Nanobody design against a DUF3293 domain-containing protein

Target, a DUF3293 domain-containing protein: MSPAEPPPEALRQAFLTTAYGPPGARMRLCPERSRPPSWADRGQSWAIVTAWNPGACRAEHRANLHAHARLLTQVLAARLSPVAARNGTGEWTEEGLLIPGASLKQTLAWTRSFGQEAALWGVGARAALVWRTGRIERGWAVAVTEDPVTESAVAEDEG

Starting nanobody, numbered sequentially rather than by an antibody scheme: QVQLVESGGGSVQAGGSLRLSCAASGSTFRKTMMGWFRQAPGKEREGVAALYPWVDLAYYADSVKGRFTVSLDNAKNTVYLQMNSLKPEDTALYYCAAFVAPSGSPGYTRYTVYWGQGTQVTVSA

Backbone model:
Amino acid sequence: MSPAEPPPEALRQAFLTTAYGPPGARMRLCPERSRPPSWADRGQSWAIVTAWNPGACRAEHRANLHAHARLLTQVLAARLSPVAARNGTGEWTEEGLLIPGASLKQTLAWTRSFGQEAALWGVGARAALVWRTGRIERGWAVAVTEDPVTESAVAEDEG
Amino acid sequence: QVQLVESGGGSVQAGGSLRLSCAASGSTFRKTMMGWFRQAPGKEREGVAALYPWVDLAYYADSVKGRFTVSLDNAKNTVYLQMNSLKPEDTALYYCAAFVAPSGSPGYTRYTVYWGQGTQVTVSA
Repeated sequence: MSPAEPPPEALRQAFLTTAYGPPGARMRLCPERSRPPSWADRGQSWAIVTAWNPGACRAEHRANLHAHARLLTQVLAARLSPVAARNGTGEWTEEGLLIPGASLKQTLAWTRSFGQEAALWGVGARAALVWRTGRIERGWAVAVTEDPVTESAVAEDEG
Repeated sequence: QVQLVESGGGSVQAGGSLRLSCAASGSTFRKTMMGWFRQAPGKEREGVAALYPWVDLAYYADSVKGRFTVSLDNAKNTVYLQMNSLKPEDTALYYCAAFVAPSGSPGYTRYTVYWGQGTQVTVSA
């Protein structure tokens, strides 16, 4: 059984090896401190949350877009100014939000209400993987040095 | 650079209807998310209804589903909120908001959000 309820190791490793955040400025959660992402301002809290693929299962694309719109509306109602995020790579890329100013409580609530296994939360370069169970795995937000900026992000960003 | 002007608020008895309008000026209306938010005294602001035109979706808060309808008139750059079967709990200051997606520039770019000044809706028992 799982009385301590640690996450399955394969799922945990998927989160630890994924790049998160705005295209061109993504991070990875690392055990050791290094260069933080440019958006991780000292003393400022932040979250990276997705509404896509609840339960870690691929969902239909329109369902993902609807969930993303729901998340965006809730973040804006909280008077926060999110940044578009793209987490992961290839066909497993998920749209999400980097949410400067988000609290840990808000992050956990979004994780649970959108059926996510975990989300990221941090203050400056200090970061954590926040599991839907409430378990916290601390680490550092470390900038990804080879984060490509794709033309698909350009299509959405031309306003 | 975008200005939003809400109108159509007022006082109405429970069960009544009101139609809010939000006229946008300045930028183009295309590819802009438009929505309605509200804040009652002592409560946090909440999303009420929004249009996400690039995905042809309308969002509604659970508390207003089936009673409120959001719509857009592109020719007039105006978003509407039709509010039917109003309840005293709908009493609030209603804000229109416009959200412009981040630019295509590399790096960190926030959503740009424009807010109106609000229009009061009061629903008496």

All structures and effects on binding described here are computed predictions, not laboratory measurements.

Round 1 makes the change Y59H in the nanobody's CDR2, where the tyrosine rests against R70 and T73 on a target helix. The variant ranks far lower than the starting design. It has no reliable docked position, so no new contacts can be read. Histidine is smaller and more polar, and may cover this stretch of helix less well.

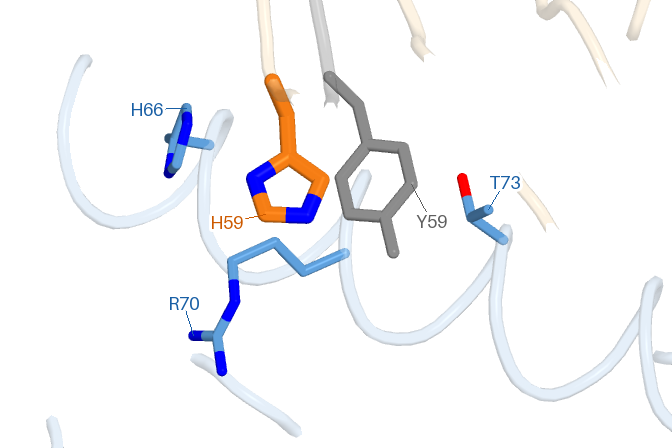
Y59H near target H66, R70 and T73, with the old side chain in gray, the new one in orange and target residues in blue, as in the other close-ups. The close-ups each come from a single predicted structure, whose polar contacts are dashed; the text counts only contacts that most of the models share.

Round 2 combines L57R and Y59E in CDR2 with P106I and R110L in CDR3. On the target, L57 touches L65 and H66, Y59 touches R70 and T73, and R110 touches V83 and P100; P106 has no stable partner. This is a far poorer predicted binder than the start. The complex is again uncertain, and no single change can be blamed, though losing Y59 is shared with round 1.

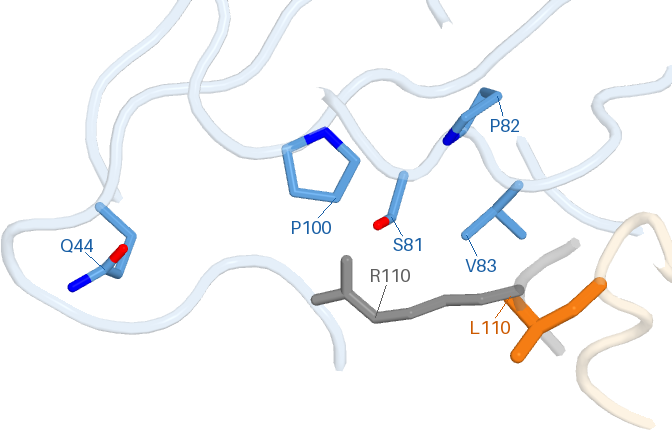
R110L, with target Q44, S81, P82, V83 and P100.

Round 3 pairs Y59R with S103N, replacing the tyrosine beside target R70 and T73 and a CDR3 serine that grazes target E158. The ranking falls far below the start, and the nanobody finds no dependable placement. Designs with histidine, glutamate or arginine at 59 all fare alike, which suggests that the tyrosine's broad ring matters, although only histidine is tested alone.

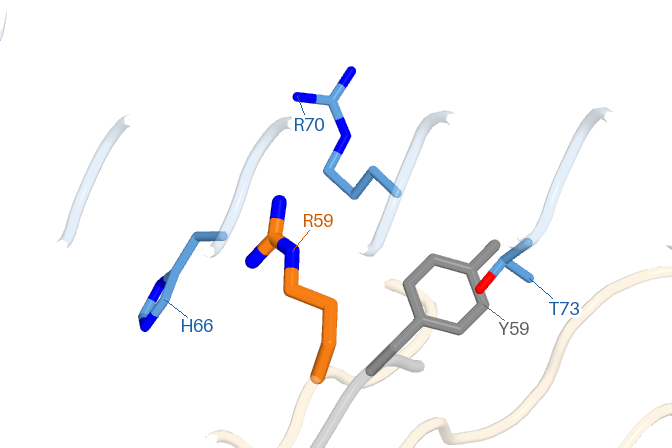
Y59R, with target H66, R70 and T73.

Round 4 tries Y52R, at a CDR2 tyrosine that lies against target A69. The design ranks lower than the start. The arginine forms a salt bridge with target E95 and the nanobody shifts, bringing its K31 to target E156 and its Y59 to target H66. The new charge pair apparently does not repay the loss of a ring on a nonpolar patch.

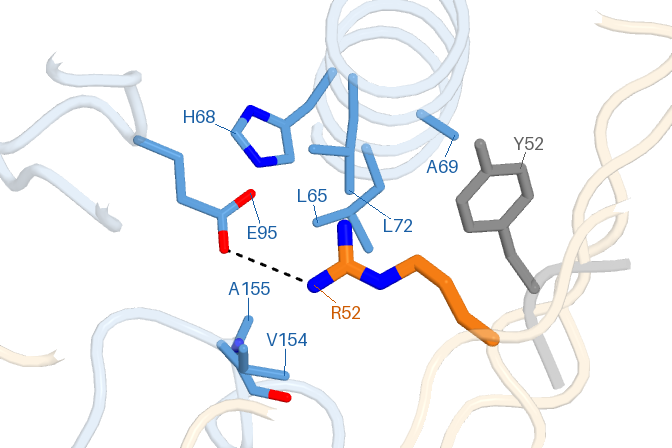
Y52R, with target residues including L65, A69, L72 and E95.

Round 5 changes the same neighbor of target A69 with Y52F. It is a better predicted binder and becomes the best design so far. The phenylalanine touches target L72 as well as A69. The nanobody shifts, and its M33 leaves target L72 while its R110 leaves target P100. Together with round 4, this suggests that the site prefers a ring with no polar tip.

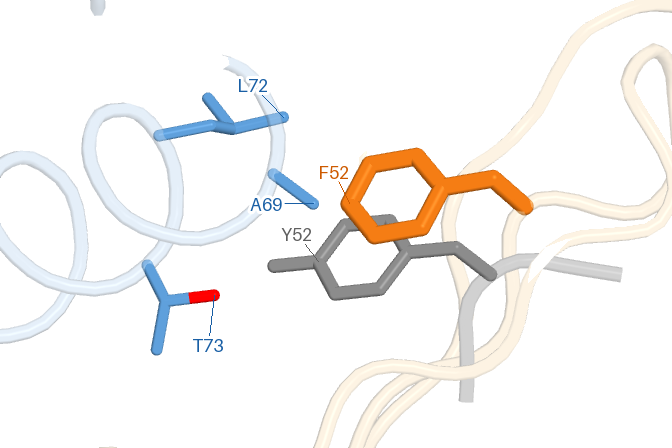
Y52F, with target A69, L72 and T73.

In round 6 the change is V113Q, at a CDR3 valine in contact with target L76. This ranks lower than the Y52F design. The glutamine makes a hydrogen bond to the backbone of target L80, while nanobody M33 and Y108 pick up target L76 and L98, respectively. A longer polar side chain probably suits the leucine surface poorly, even with a hydrogen bond to offer.

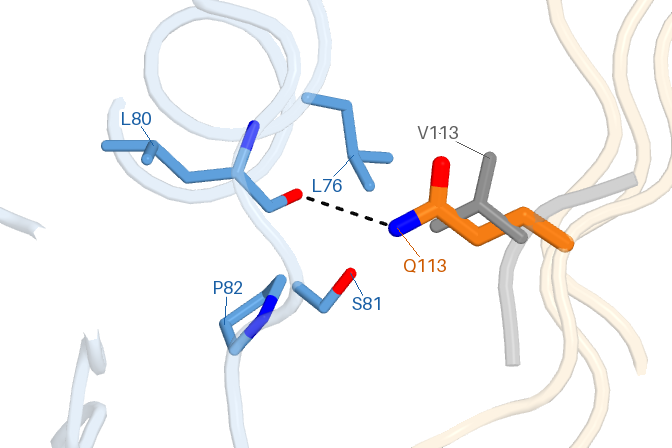
V113Q, with target L76, L80, S81 and P82.

Round 7 brings together L57I and T109I. L57 sits against target L65 and H66, and T109, in CDR3, only brushes target V83. The pair ranks higher, and both changes are carried forward. I57 keeps the old contacts and adds target R62, I109 lightly meets target V83, A84 and E151, and nanobody R30 now reaches target E156. Slightly broader coverage of the target may explain the gain, but neither change is tested separately.

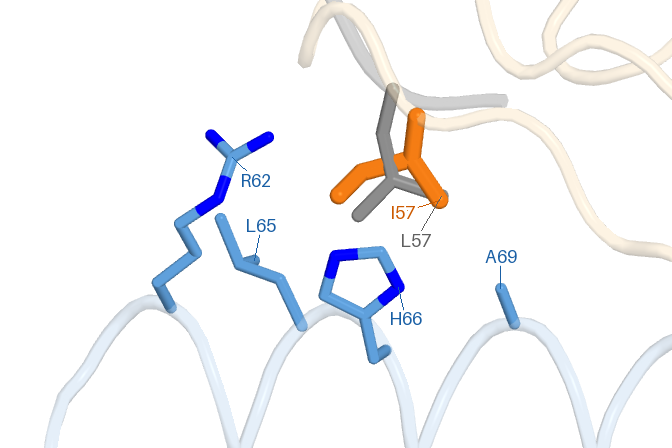
L57I, with target R62, L65, H66 and A69.

Round 8 tests F99A in CDR3, where the phenylalanine by now touches target L72, L76 and P82. The result is a better predicted binder, so A99 joins the best design so far. Alanine retains only target L76, but nanobody M33 gains that leucine too, R110 gains target V83, and I109 forms a backbone hydrogen bond with target A84. Removing the ring plausibly lets CDR3 settle against the target strand. A side chain with many contacts can still be in the way.

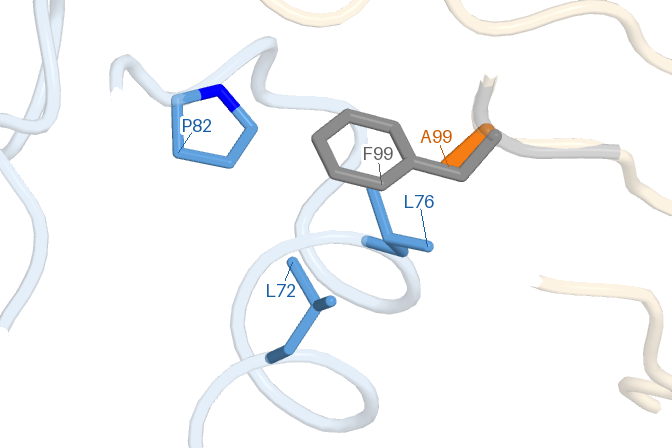
F99A, with target L72, L76 and P82.

Round 9 introduces T28L and Y111F. T28, in CDR1, has no lasting target contact, while Y111, in CDR3, lies against target L72 and P82 and makes a backbone hydrogen bond with P82. The design ranks about level with the best so far, and neither change is kept. L28 stays clear of the target and F111 preserves the tyrosine's contacts, so the hydroxyl appears dispensable.

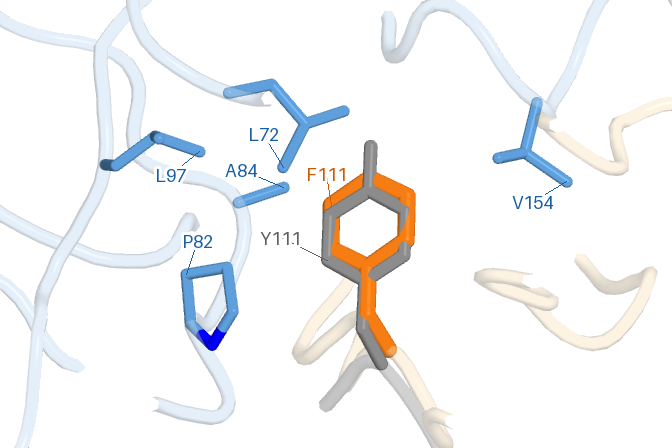
Y111F, with target L72, P82, A84, L97 and V154.

Round 10 applies T32V, V55D, A58I and R110K. T32, in CDR1, has no regular partner. In CDR2, V55 touches target L65 and hydrogen-bonds through its backbone to target R62, and A58 skims target H66. R110 lies against target V83. The combination ranks higher and is the new best design so far. V32 grazes target L72, D55 keeps L65 but not the hydrogen bond, and I58 and K110 retain their predecessors' partners. Nanobody M33 loses target L76. These contacts do not explain the gain, and no one change can take the credit.

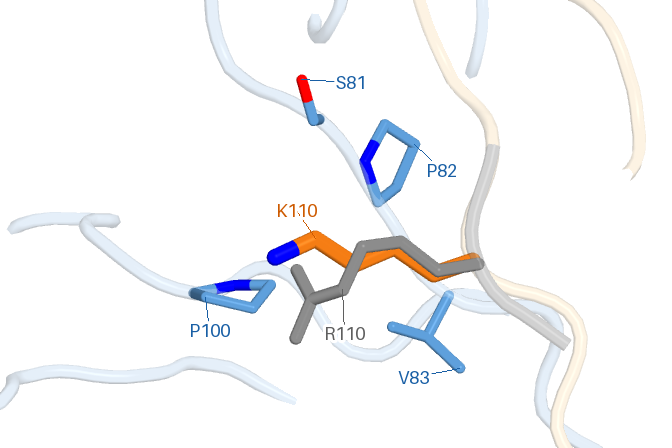
R110K, with target S81, P82, V83 and P100.

Round 11 makes G107N, at a CDR3 glycine in faint contact with target P23 and V149. Predicted binding is essentially unchanged, so the glycine stays. The asparagine meets both residues more fully, and nanobody V113 gains target S81, but these additions seem to count for little.

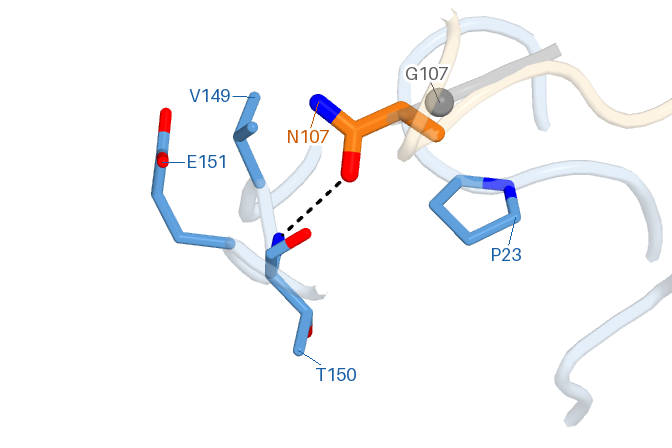
G107N, with target P23, V149, T150 and E151.

Round 12 takes T28L alone, at the CDR1 threonine that makes no consistent target contact. It ranks about the same as the round 10 design and is not adopted. Nanobody V113 again picks up target S81, but the leucine itself finds no partner, as expected for a position outside the interface.

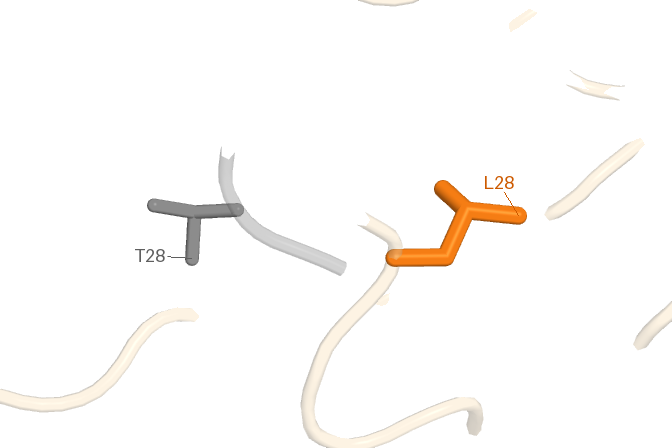
T28L, with the old binder laid onto the new pose and no target residue close enough to be drawn.

Round 13 tries K31L, another CDR1 position without a stable target partner. The design is neither a better nor a poorer predicted binder, and K31 remains. Framework Q39 of the nanobody gains a hydrogen bond to target R79, while the leucine stays unengaged. Added hydrophobicity seems to achieve nothing without a surface to cover.

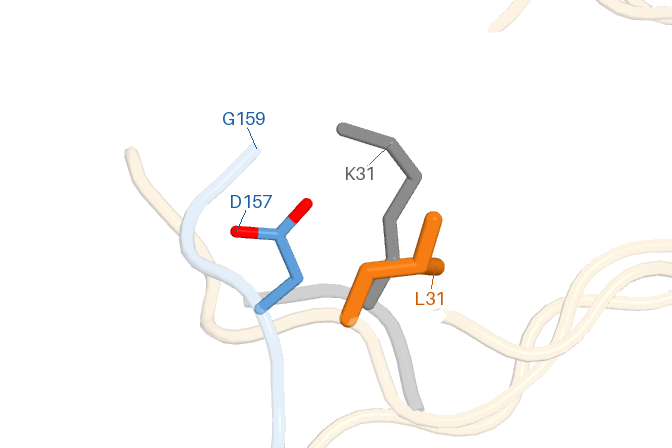
K31L, with target D157 and G159.

Round 14 combines R30K, V32T, G107F and Y111G. R30 lies against target A155 and E156, forming a salt bridge with the latter. V32 brushes target L72, G107 brushes target P23 and V149, and Y111 holds target L72 and P82. The variant ranks lower than the best design so far. The nanobody shifts, K30, T32 and F107 have no persistent contacts, and G111 only grazes target S81 and P82. Nanobody Y108 trades target P22, W39 and V83 for A84. Losing the ring at 111 and the salt bridge could both contribute.

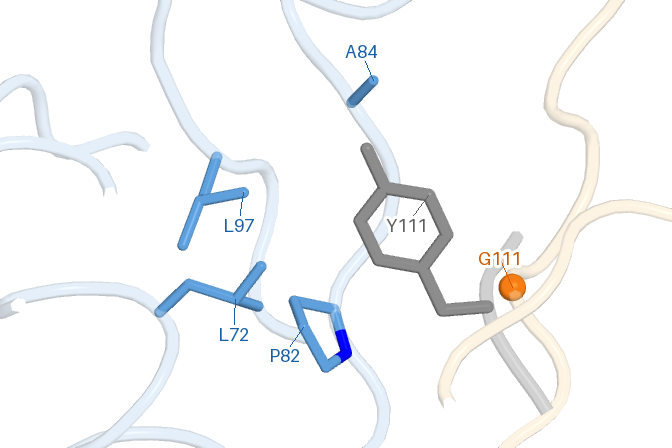
Y111G, with target L72, P82, A84 and L97.

Round 15 makes S103R, G104T, Y111F and V113A, all in CDR3. S103 and G104 have no regular partners, Y111 touches target L72 and P82, and V113 touches target L76. The ranking hardly moves, and the set is not kept. R103 and T104 remain unengaged, and A113 barely reaches the leucine. F111 keeps its backbone bond and both partners while adding target A84 and L97. Phenylalanine again seems an adequate substitute, and alanine at 113 is tolerated in this company.

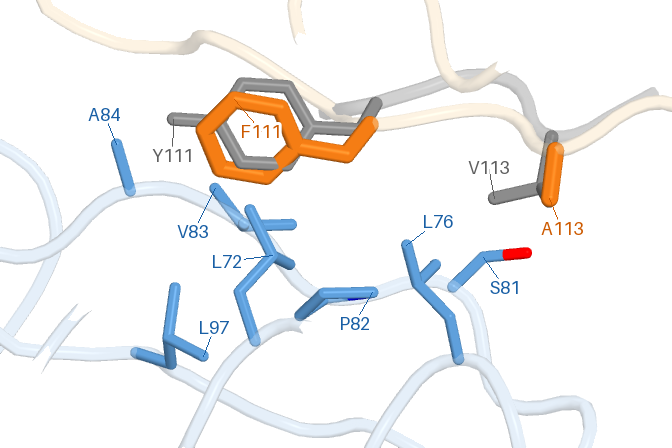
Y111F and V113A, with target residues including L72, L76, P82, A84 and L97.

Round 16 tests R30V, K31D, K110V and Y111N. R30 carries the salt bridge to target E156, K31 has no partner, K110 touches target V83, and Y111 touches target L72 and P82. This is a far poorer predicted binder than the best design so far. The nanobody shifts, V30, D31 and N111 have no stable contacts, and V110 moves to target L72. Nanobody Y108 loses target W39 and V83, and I109 loses its backbone bond to target A84. CDR3 appears to slip off the strand, though the cause cannot be assigned to one change.

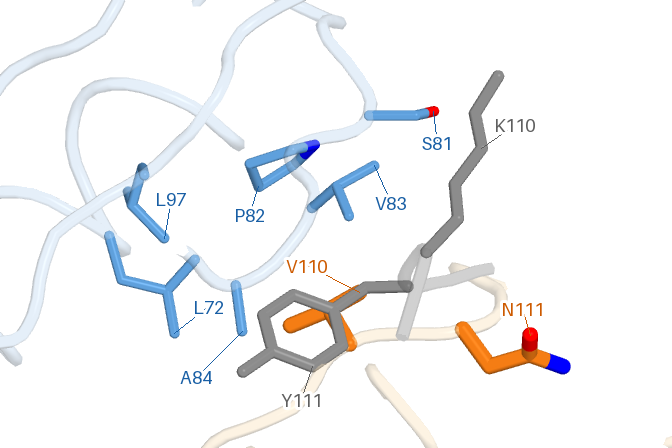
Y111N and K110V, with target residues including L72, P82, V83 and A84.

Round 17 isolates G104T, at a CDR3 glycine with no sustained target contact. It ranks on a par with the best design so far, which is retained. The threonine just reaches target V154, probably too lightly to matter.

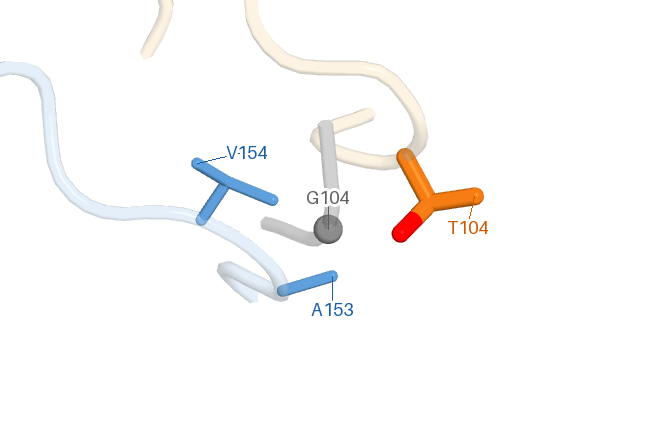
G104T near target A153 and V154, with the old binder laid onto the new pose.

Round 18 pairs Y111N with V113A, replacing the tyrosine on target L72 and P82 and the valine on target L76. The design ranks far lower. N111 keeps the backbone bond to target P82 and adds another hydrogen bond to that backbone, but the ring's nonpolar contacts are gone. A113 only skims target L76, and nanobody I109 loses its bond to target A84. Since V113A is tolerated alongside F111 in round 15, the missing ring is the likelier cause.

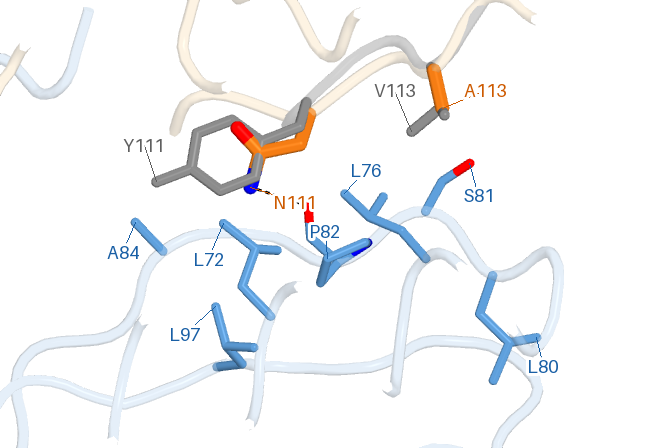
Y111N and V113A, with target residues including L72, L76, P82 and A84.

The best design overall comes from round 10 and carries T32V, Y52F, V55D, L57I, A58I, F99A, T109I and R110K. It is a far better predicted binder than the start, and its interface is modelled with confidence.

Final sequence: QVQLVESGGGSVQAGGSLRLSCAASGSTFRKVMMGWFRQAPGKEREGVAALFPWDDIIYYADSVKGRFTVSLDNAKNTVYLQMNSLKPEDTALYYCAAAVAPSGSPGYIKYTVYWGQGTQVTVSA

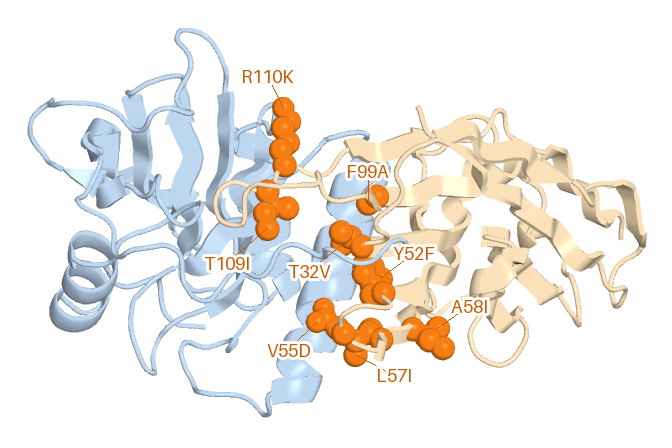
The final complex, with the target in pale blue, the binder in pale orange and the side chains that differ from the start as orange spheres.

The predictions favor a binder that covers the target's helix with largely nonpolar side chains and pairs its CDR3 backbone with the adjacent strand. Along the helix, they favor phenylalanine at nanobody position 52 against target A69 and L72, and tyrosine at 59 against target R70 and T73. Nanobody I57 covers target L65 and H66, while V113 and framework F37 and W115 gather around target L76, though F37 and W115 are never varied.

In CDR3, the predictions favor a small residue at 99 and an aromatic ring, tyrosine or phenylalanine, at 111 against target L72 and P82. Nanobody residues 109 and 111 make backbone hydrogen bonds with target A84 and P82, and Y108 touches target P22, W39 and V83. The salt bridge from nanobody R30 to target E156 may also help, but it is never tested alone.

The predictions disfavor replacing the rings at 52, 59 or 111 with charged or small polar residues, and placing glutamine at 113. New salt bridges or hydrogen bonds do not appear to make up for lost nonpolar contact there, and the changes tried singly at peripheral positions 28, 31, 104 and 107 bring no predicted gain.